Researcher: What are we starting from, and how does it sit on the target?

The target is an antibiotic biosynthesis monooxygenase from Rhodobacterales: MFARITPFQLKPGTTDAAMAKADELKPKIMGLPGMQAFTVAADENGKGYTIAVGESRETSDGNMEQARAIWGEMAEFLAEMPTPEGYDRVRHWDN

The starting design is a 65-residue minibinder: SEEEIDEAREYFEAEFREVERSDDPEAPKELARSILDYVGRNGGEDEELSDHLMYLGELAIRKAR

Computed backbone of the complex, before any changes:
Amino acid sequence: MFARITPFQLKPGTTDAAMAKADELKPKIMGLPGMQAFTVAADENGKGYTIAVGESRETSDGNMEQARAIWGEMAEFLAEMPTPEGYDRVRHWDN
Amino acid sequence: SEEEIDEAREYFEAEFREVERSDDPEAPKELARSILDYVGRNGGEDEELSDHLMYLGELAIRKAR
Repeated sequence: MFARITPFQLKPGTTDAAMAKADELKPKIMGLPGMQAFTVAADENGKGYTIAVGESRETSDGNMEQARAIWGEMAEFLAEMPTPEGYDRVRHWDN
Repeated sequence: SEEEIDEAREYFEAEFREVERSDDPEAPKELARSILDYVGRNGGEDEELSDHLMYLGELAIRKAR
């Protein structure tokens, strides 16, 4: 497993619209090769994280251009440029 | 249009090169902001351009650290 975690900051007052846009992008996000789980969380101030869990570093690295294009579709809501970070030690537990 | 896409690419690539030469710690942030504004207004028109510009913005921010 490999995780790509991205802190983000949304423009003031745009959180609900950004989350609705994320809902629209779900098929594109979940269609990325090797995607196993995806979480987006944001607070009332638009600060948040995305957590993308994929099957390997290789598939996650191979997705970076497509993932960046998806971030581009969110650009109208973004106050800051998102900077993804990769992690090769992952524990993902479901009920 | 293709010409407008080429002009935008050239503009932001030139701006990125100026940011690379600059000692101003605010220059990378200003470039990243202008990229987000451009892509936000034109998002979905050209995914390849949007991807490239988002990459330039990310790279500018990472170099400023």

Modeller: The binder uses its second and third helices. Its Ala32, Ile35, Leu36 and Met54 gather around target Met81, while its Val39 rests on target Gly72 and Ala75. Binder Asp51 and Glu58 form salt bridges with target Arg68, and binder Arg62 and Arg65 do so with target Glu85. All structures and outcomes here are computed predictions, not laboratory measurements. Each design mutates the baseline, meaning the best binder so far, and is compared with it.

Researcher: What happens with Leu36 to Phe and Glu47 to Ile?

Modeller: Predicted affinity falls sharply, so the start remains the baseline. Leu36 normally nestles among target Ala75, Leu78, Glu80 and Met81, whereas Glu47 only grazes target Lys28 and Ala69. The variant cannot be placed reliably on the target. A rigid ring may fit poorly in leucine's space, though the two mutations are not separated.

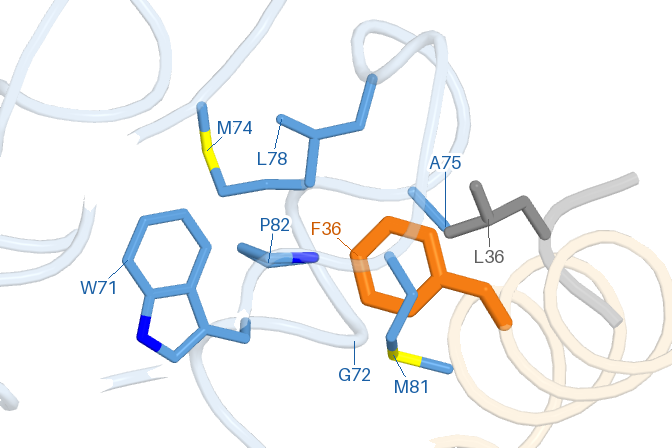
Leu36 to Phe near target Ala75, Leu78 and Met81, with the old side chain gray, the new one orange and target residues blue. Each close-up shows one of several predicted models, with close polar atoms joined by dashes; a bond that most other predictions lack is treated as absent in the text.

Researcher: And Glu47 to Asn with Arg65 to Tyr?

Modeller: This pair is predicted to strengthen binding and becomes the baseline. Neither new side chain keeps a consistent contact, and the binder's last residue gives up its hydrogen bond to target Thr83 and salt bridge to Glu85. The contacts do not explain the gain.

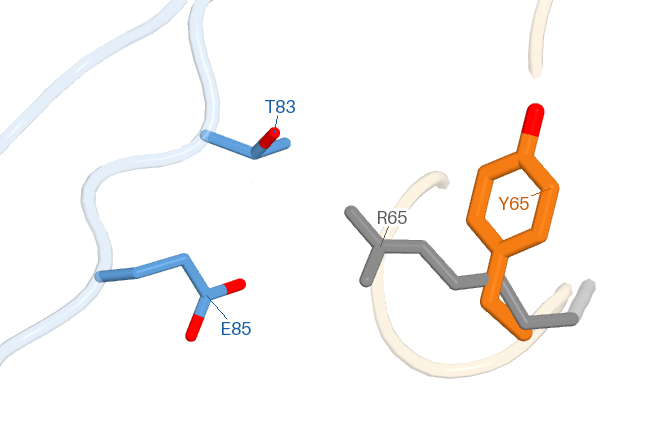
Arg65 to Tyr beside target Thr83 and Glu85.

Researcher: How about Arg33 to Leu with Leu36 to Tyr, both in the second helix?

Modeller: They are predicted to be severely damaging, and no dependable binding arrangement emerges. In the baseline, Arg33 just brushes target Ala79, while Leu36 is surrounded by the patch around target Met81. That makes tyrosine the likelier cause, although this design alone cannot establish it.

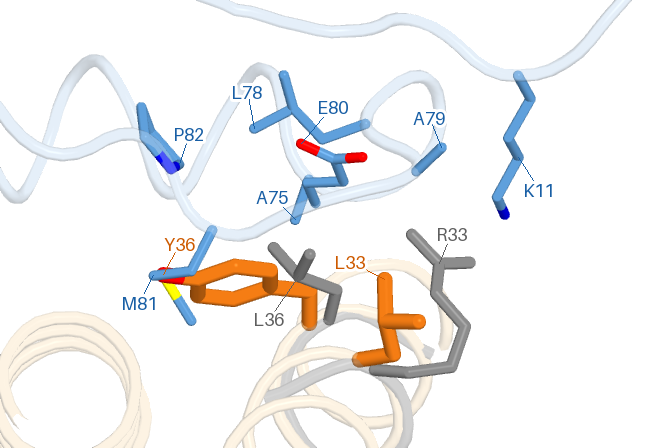
Leu36 to Tyr and Arg33 to Leu, overlaid on the earlier pose near target Ala79 and Met81.

Researcher: What does Ile61 to Asn do in the third helix?

Modeller: It is predicted to weaken binding. Isoleucine lies against target Thr83. Asparagine instead hydrogen bonds to that residue and to the backbone of target Met81, which it also leans on. Meanwhile, binder Arg62 loses its salt bridge to target Glu85. Polar groups must shed water to pair up, so the new bonds may not repay what is lost.

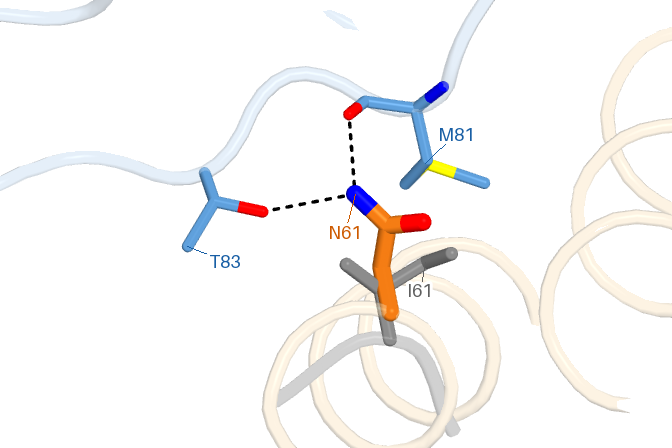
Ile61 to Asn with target Met81 and Thr83.

Researcher: Suppose we combine Met54 to Phe with Ile61 to Arg.

Modeller: Predicted affinity falls steeply. Phe54, in the third helix, keeps methionine's contacts with target Arg68, Trp71, Gly72 and Met81 and adds Pro82. Arg61 gains a salt bridge to target Glu80 and a hydrogen bond to the Met81 backbone. However, binder Ala32 leaves target Met81, and binder Arg62 loses its salt bridge. The larger side chains may gain their contacts at the expense of the overall fit.

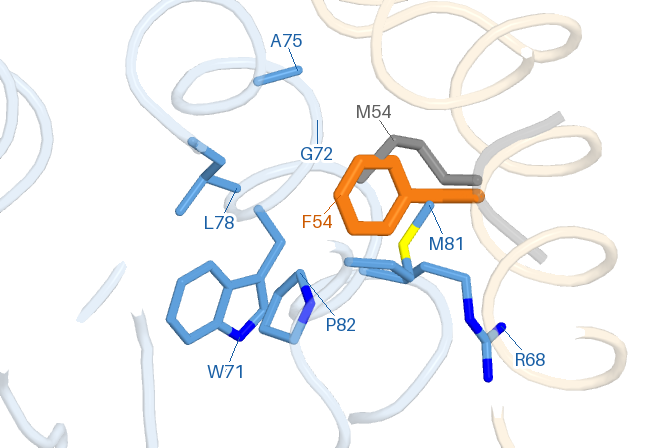
Met54 to Phe among target Arg68, Trp71, Gly72, Met81 and Pro82.

Researcher: What about Tyr55 to Leu and Glu58 to Gly?

Modeller: That design is predicted to be damaging. Leu55 still lies against target Arg68, but Gly58 cannot keep the salt bridge to it and only skims target Met81. Binder Arg62 also loses its hold on target Thr83, Pro84 and Glu85. Glycine may loosen the third helix, though the leucine could contribute too.

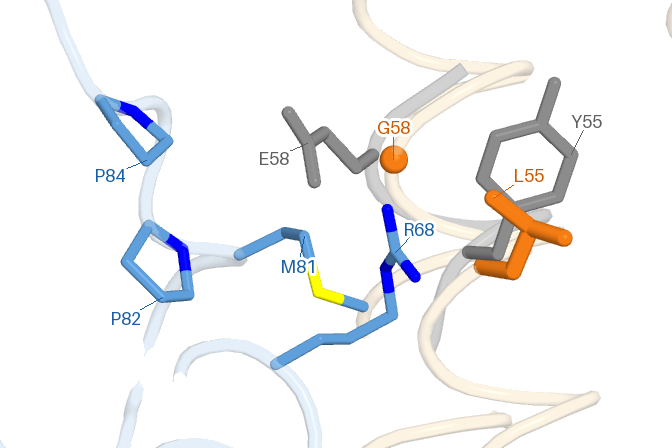
Glu58 to Gly and Tyr55 to Leu near target Arg68, Met81 and Pro84.

Researcher: How do Arg33 to Glu and Gly44 to Leu fare?

Modeller: Together they are predicted to weaken binding greatly, leaving the binder's placement uncertain. In the baseline, Gly44 sits in the loop between the two contact helices and makes a backbone-to-backbone hydrogen bond with target Glu73. Arg33 has only its glancing contact with target Ala79. Either mutation could be responsible.

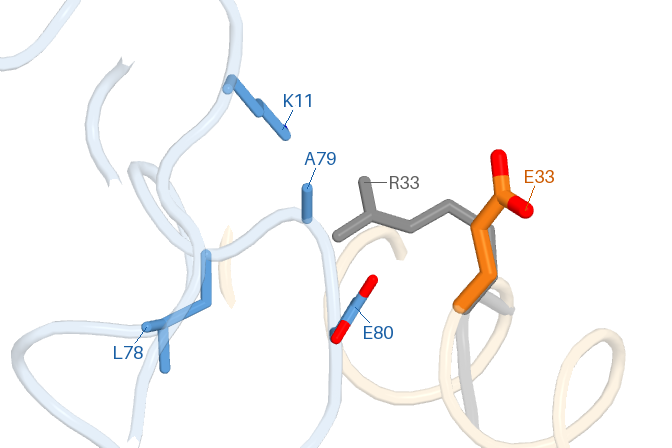
Arg33 to Glu, overlaid on the earlier pose near target Lys11, Ala79 and Glu80.

Researcher: And Gly44 to Leu alone?

Modeller: Predicted affinity falls, though less than with the pair. Leucine rests against target Glu73, but the backbone hydrogen bond disappears, and a regained salt bridge from binder Asp51 to target Arg68 does not make up the difference. Glycine may permit a loop shape that larger residues resist. The comparison also suggests that Glu33 adds harm in the paired design.

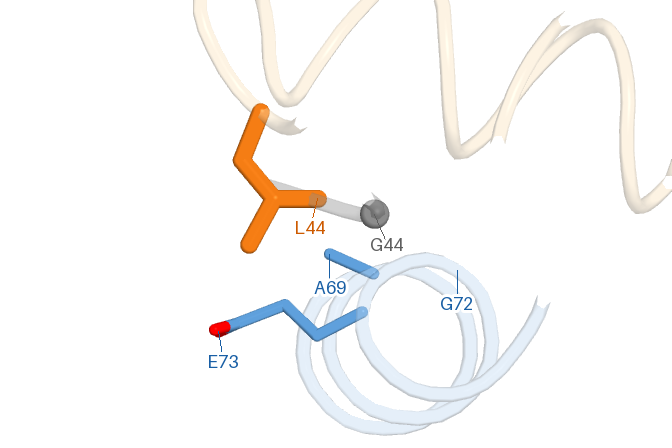
Gly44 to Leu near target Ala69, Gly72 and Glu73, with the old binder overlaid on the new pose.

Researcher: What about Leu36 to Tyr by itself?

Modeller: It is predicted to be severely damaging, with no trustworthy model of the complex. Tyrosine here is therefore enough to cause a large loss without any change at binder position 33. The patch formed by target Ala75, Leu78, Glu80 and Met81 seems to suit a compact, branched side chain better than an aromatic ring, which also fits the Phe36 design.

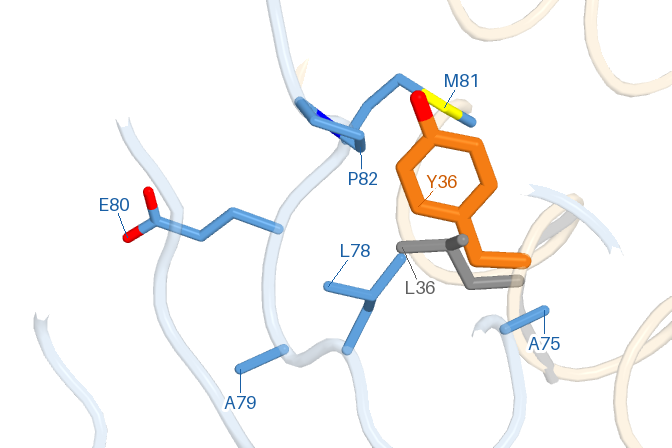
Leu36 to Tyr, overlaid on the earlier pose among target Ala75, Leu78, Glu80 and Met81.

Researcher: What follows from Asp51 to Ala, in the third helix?

Modeller: Predicted affinity rises, and Ala51 joins the baseline. In the preceding baseline, aspartate rests only on target Ala69, while alanine fits against target Glu65, Arg68 and Ala69. Binder Met54 also trades target Arg68 for Pro82. A small, uncharged, helix-favoring residue probably settles more easily beside acidic target Glu65, even though binder Glu48 now comes near that same negative charge.

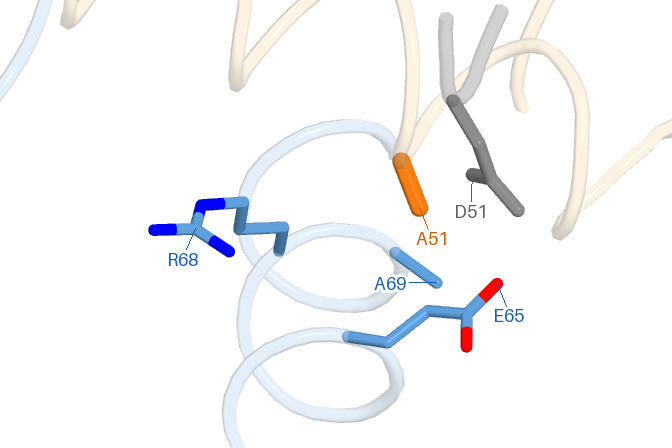
Asp51 to Ala facing target Glu65, Arg68 and Ala69.

Researcher: From there, what about Leu36 to Lys with Asp37 to Phe?

Modeller: These mutations are predicted to weaken binding drastically, and the binder finds no convincing position. Asp37 only grazes target Lys11, so suspicion falls on putting a charge in Leu36's largely nonpolar surroundings. A contribution from Phe37 cannot be excluded.

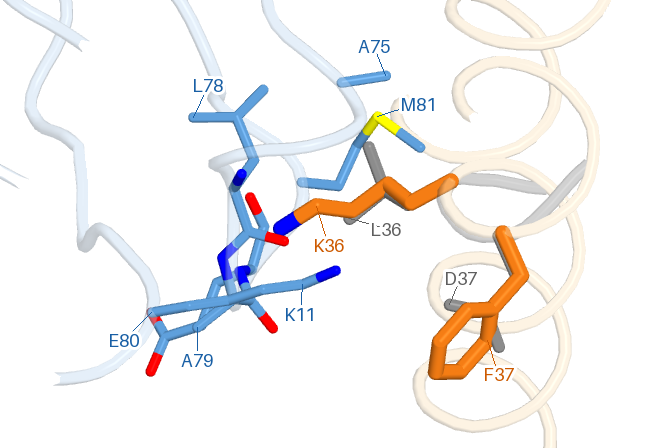
Leu36 to Lys and Asp37 to Phe, overlaid on the earlier pose near target Lys11, Leu78 and Met81.

Researcher: How does Val39 to His compare?

Modeller: Predicted affinity falls a long way. Histidine meets the same target residues as valine, Gly72 and Ala75, while binder Ala51 loses contact with target Arg68. That small change hardly explains so large an effect. Possibly a polar ring is ill suited to where the binder's second helix meets these small target residues.

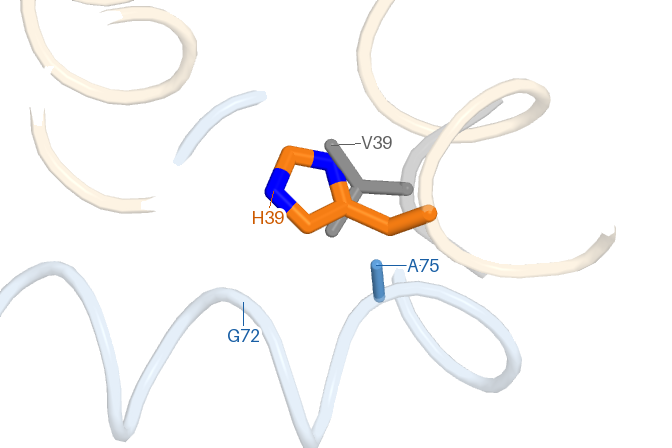
Val39 to His opposite target Gly72 and Ala75.

Researcher: And Ala51 to Gln together with Arg62 to His?

Modeller: The combination is predicted to be damaging. Gln51 retains only target Glu65 of alanine's three partners. His62 has no lasting contact, whereas arginine lies on target Thr83, hydrogen bonds to the Pro84 backbone and pairs with Glu85. Histidine is shorter and mostly neutral, so it probably cannot do that job, but both sites lose contacts and either may matter.

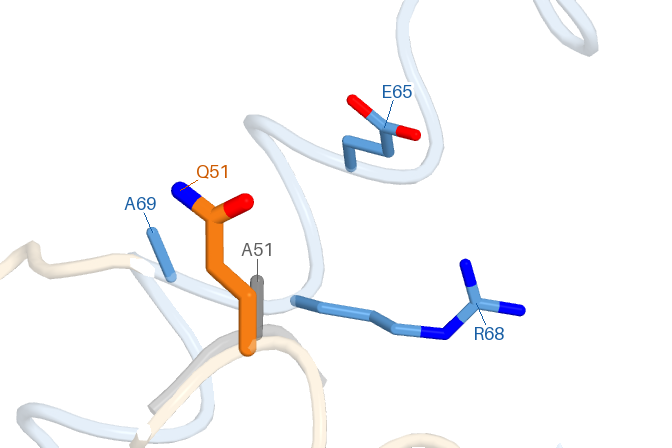
Ala51 to Gln beside target Glu65, Arg68 and Ala69.

Researcher: What comes of Gly44 to Phe with Ala51 to Gly?

Modeller: This is predicted to weaken binding. Gly44 has no stable target contact in this baseline, and phenylalanine merely brushes target Glu73. Gly51 reduces alanine's snug fit to faint contact with target Arg68 and Ala69. Losing the methyl group may cost both packing and helix stability, and the loop may also miss its glycine.

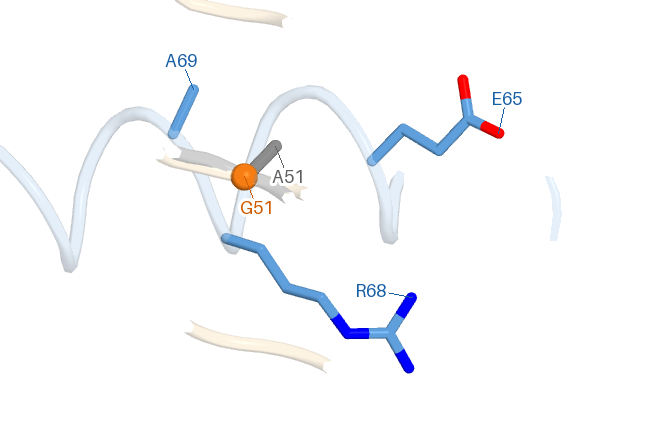
Ala51 to Gly with target Glu65, Arg68 and Ala69.

Researcher: What about Asp37 to Arg and Met54 to Ala?

Modeller: They are predicted to be highly damaging, and the complex is too uncertain to read new contacts from. Asp37 is peripheral, but Met54 spans target Trp71, Gly72, Met81 and Pro82. Shortening it plausibly leaves a hole in the middle of the interface, although that mutation is not isolated here.

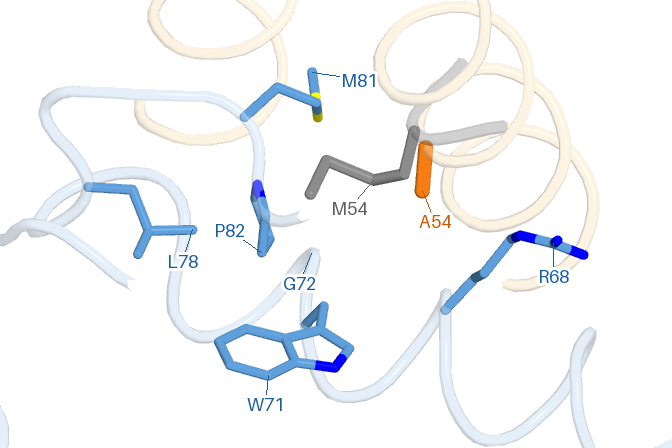
Met54 to Ala, overlaid on the earlier pose near target Trp71, Gly72, Met81 and Pro82.

Researcher: How about Val39 to Leu with Tyr65 to Arg?

Modeller: The pair is predicted to be advantageous, and both mutations enter the baseline. Unlike tyrosine, binder Arg65 hydrogen bonds to target Thr83 and forms a salt bridge with Glu85. Leu39 touches target Gly72 and Ala75 more lightly than valine does, and binder Met54 regains target Arg68. The restored polar contacts are a plausible reason, but neither mutation can take the credit alone.

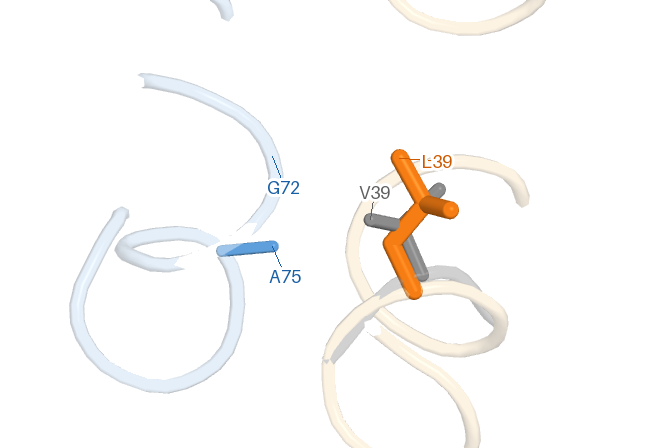
Val39 to Leu beside target Gly72 and Ala75.

Researcher: What does Glu58 to Asp do?

Modeller: It is predicted to be tolerated, with essentially no change, so the baseline keeps Glu58. The shorter aspartate drops the salt bridge to target Arg68 and rests on target Thr83, which binder Ile61 stops contacting. That salt bridge therefore appears dispensable, at least with aspartate in this place.

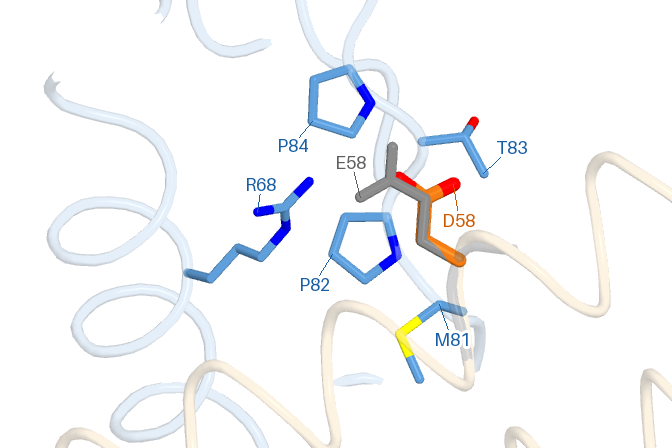
Glu58 to Asp near target Arg68 and Thr83.

Researcher: And Gly57 to Phe with Glu58 to Trp?

Modeller: Predicted affinity falls heavily, with no credible docked arrangement. In the baseline, Gly57 just reaches target Met81 and Glu58 pairs with target Arg68. Since the aspartate design manages without that pairing, crowding by one or both rings on the third helix is a likelier explanation than the lost salt bridge.

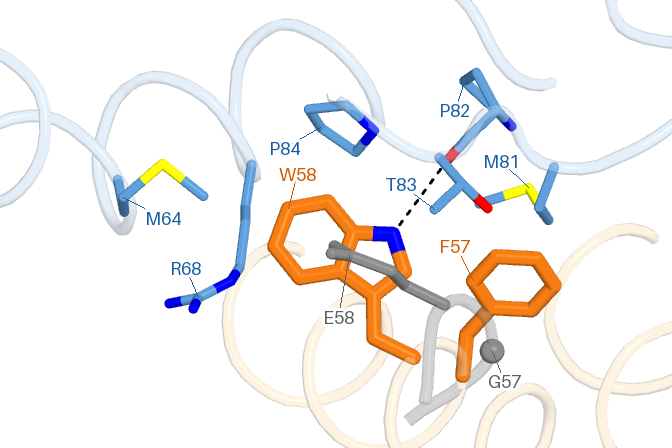
Glu58 to Trp and Gly57 to Phe, overlaid on the earlier pose near target Arg68, Met81 and Thr83.

Researcher: What happens with Ile35 to Trp and Met54 to Tyr?

Modeller: They are predicted to weaken binding severely, and the binder cannot be positioned with any certainty. Ile35 and Met54 approach target Met81 from different helices. Larger aromatic side chains may overfill that shared space, though their separate effects are unknown.

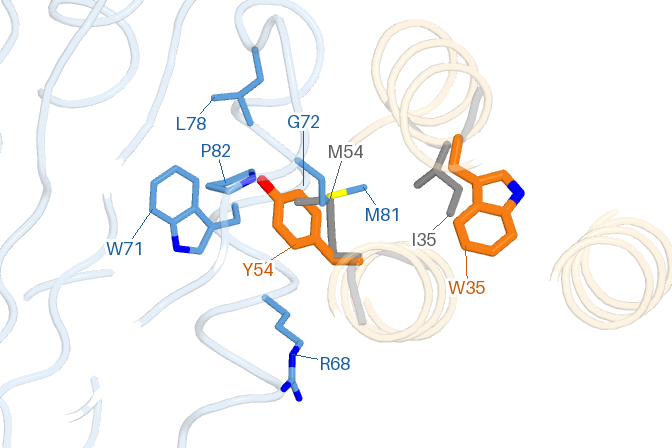
Met54 to Tyr and Ile35 to Trp, overlaid on the earlier pose near target Trp71 and Met81.

Researcher: Which design comes out best overall?

Modeller: The one carrying Val39 to Leu, Glu47 to Asn and Asp51 to Ala, with binder position 65 back at its original arginine. Its predicted affinity is far above that of the start, and its interface is modelled with confidence.

Its sequence is: SEEEIDEAREYFEAEFREVERSDDPEAPKELARSILDYLGRNGGEDNELSAHLMYLGELAIRKAR

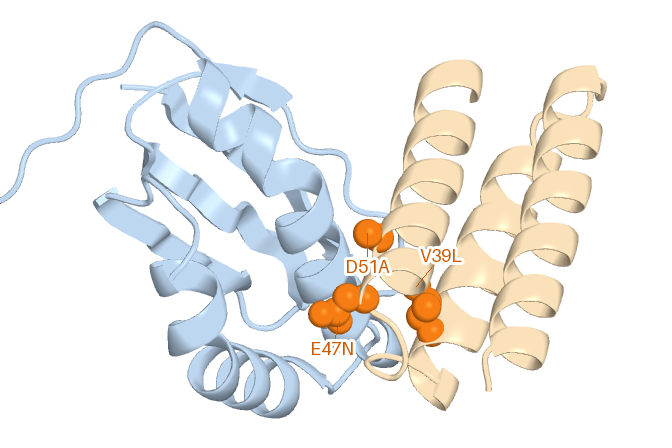
The whole final complex, with the target pale blue, the binder pale orange and side chains that differ from the start as orange spheres.

Researcher: So what does this target want from a binder?

Modeller: The predictions favor a nonpolar, nonaromatic cluster around target Met81, made of binder Ala32, Ile35, Leu36 and Met54. The evidence is clearest for Leu36, since positions 35 and 54 change only in pairs and position 32 is never varied. Along the target helix, they favor a small, neutral alanine at binder position 51 and valine or leucine at 39. Binder Asn47 rests on target Ala69 in the final model, but its own contribution is unresolved.

Around that core, the favored design is polar. Its Arg62 and Arg65 engage the target from Thr83 to Glu85, and its Arg33 hydrogen bonds to the backbone of target Leu78 and Ala79. Either glutamate or aspartate serves at binder position 58.

The predictions argue against tyrosine at binder position 36, histidine at 39, asparagine at 61 and a bulky replacement for loop Gly44. Paired mutations also caution against other rings or a charge in the core, shortening Met54, and glycine at 51 or 58. Preserving the fit across both helices is predicted to matter more than adding contacts at any one position.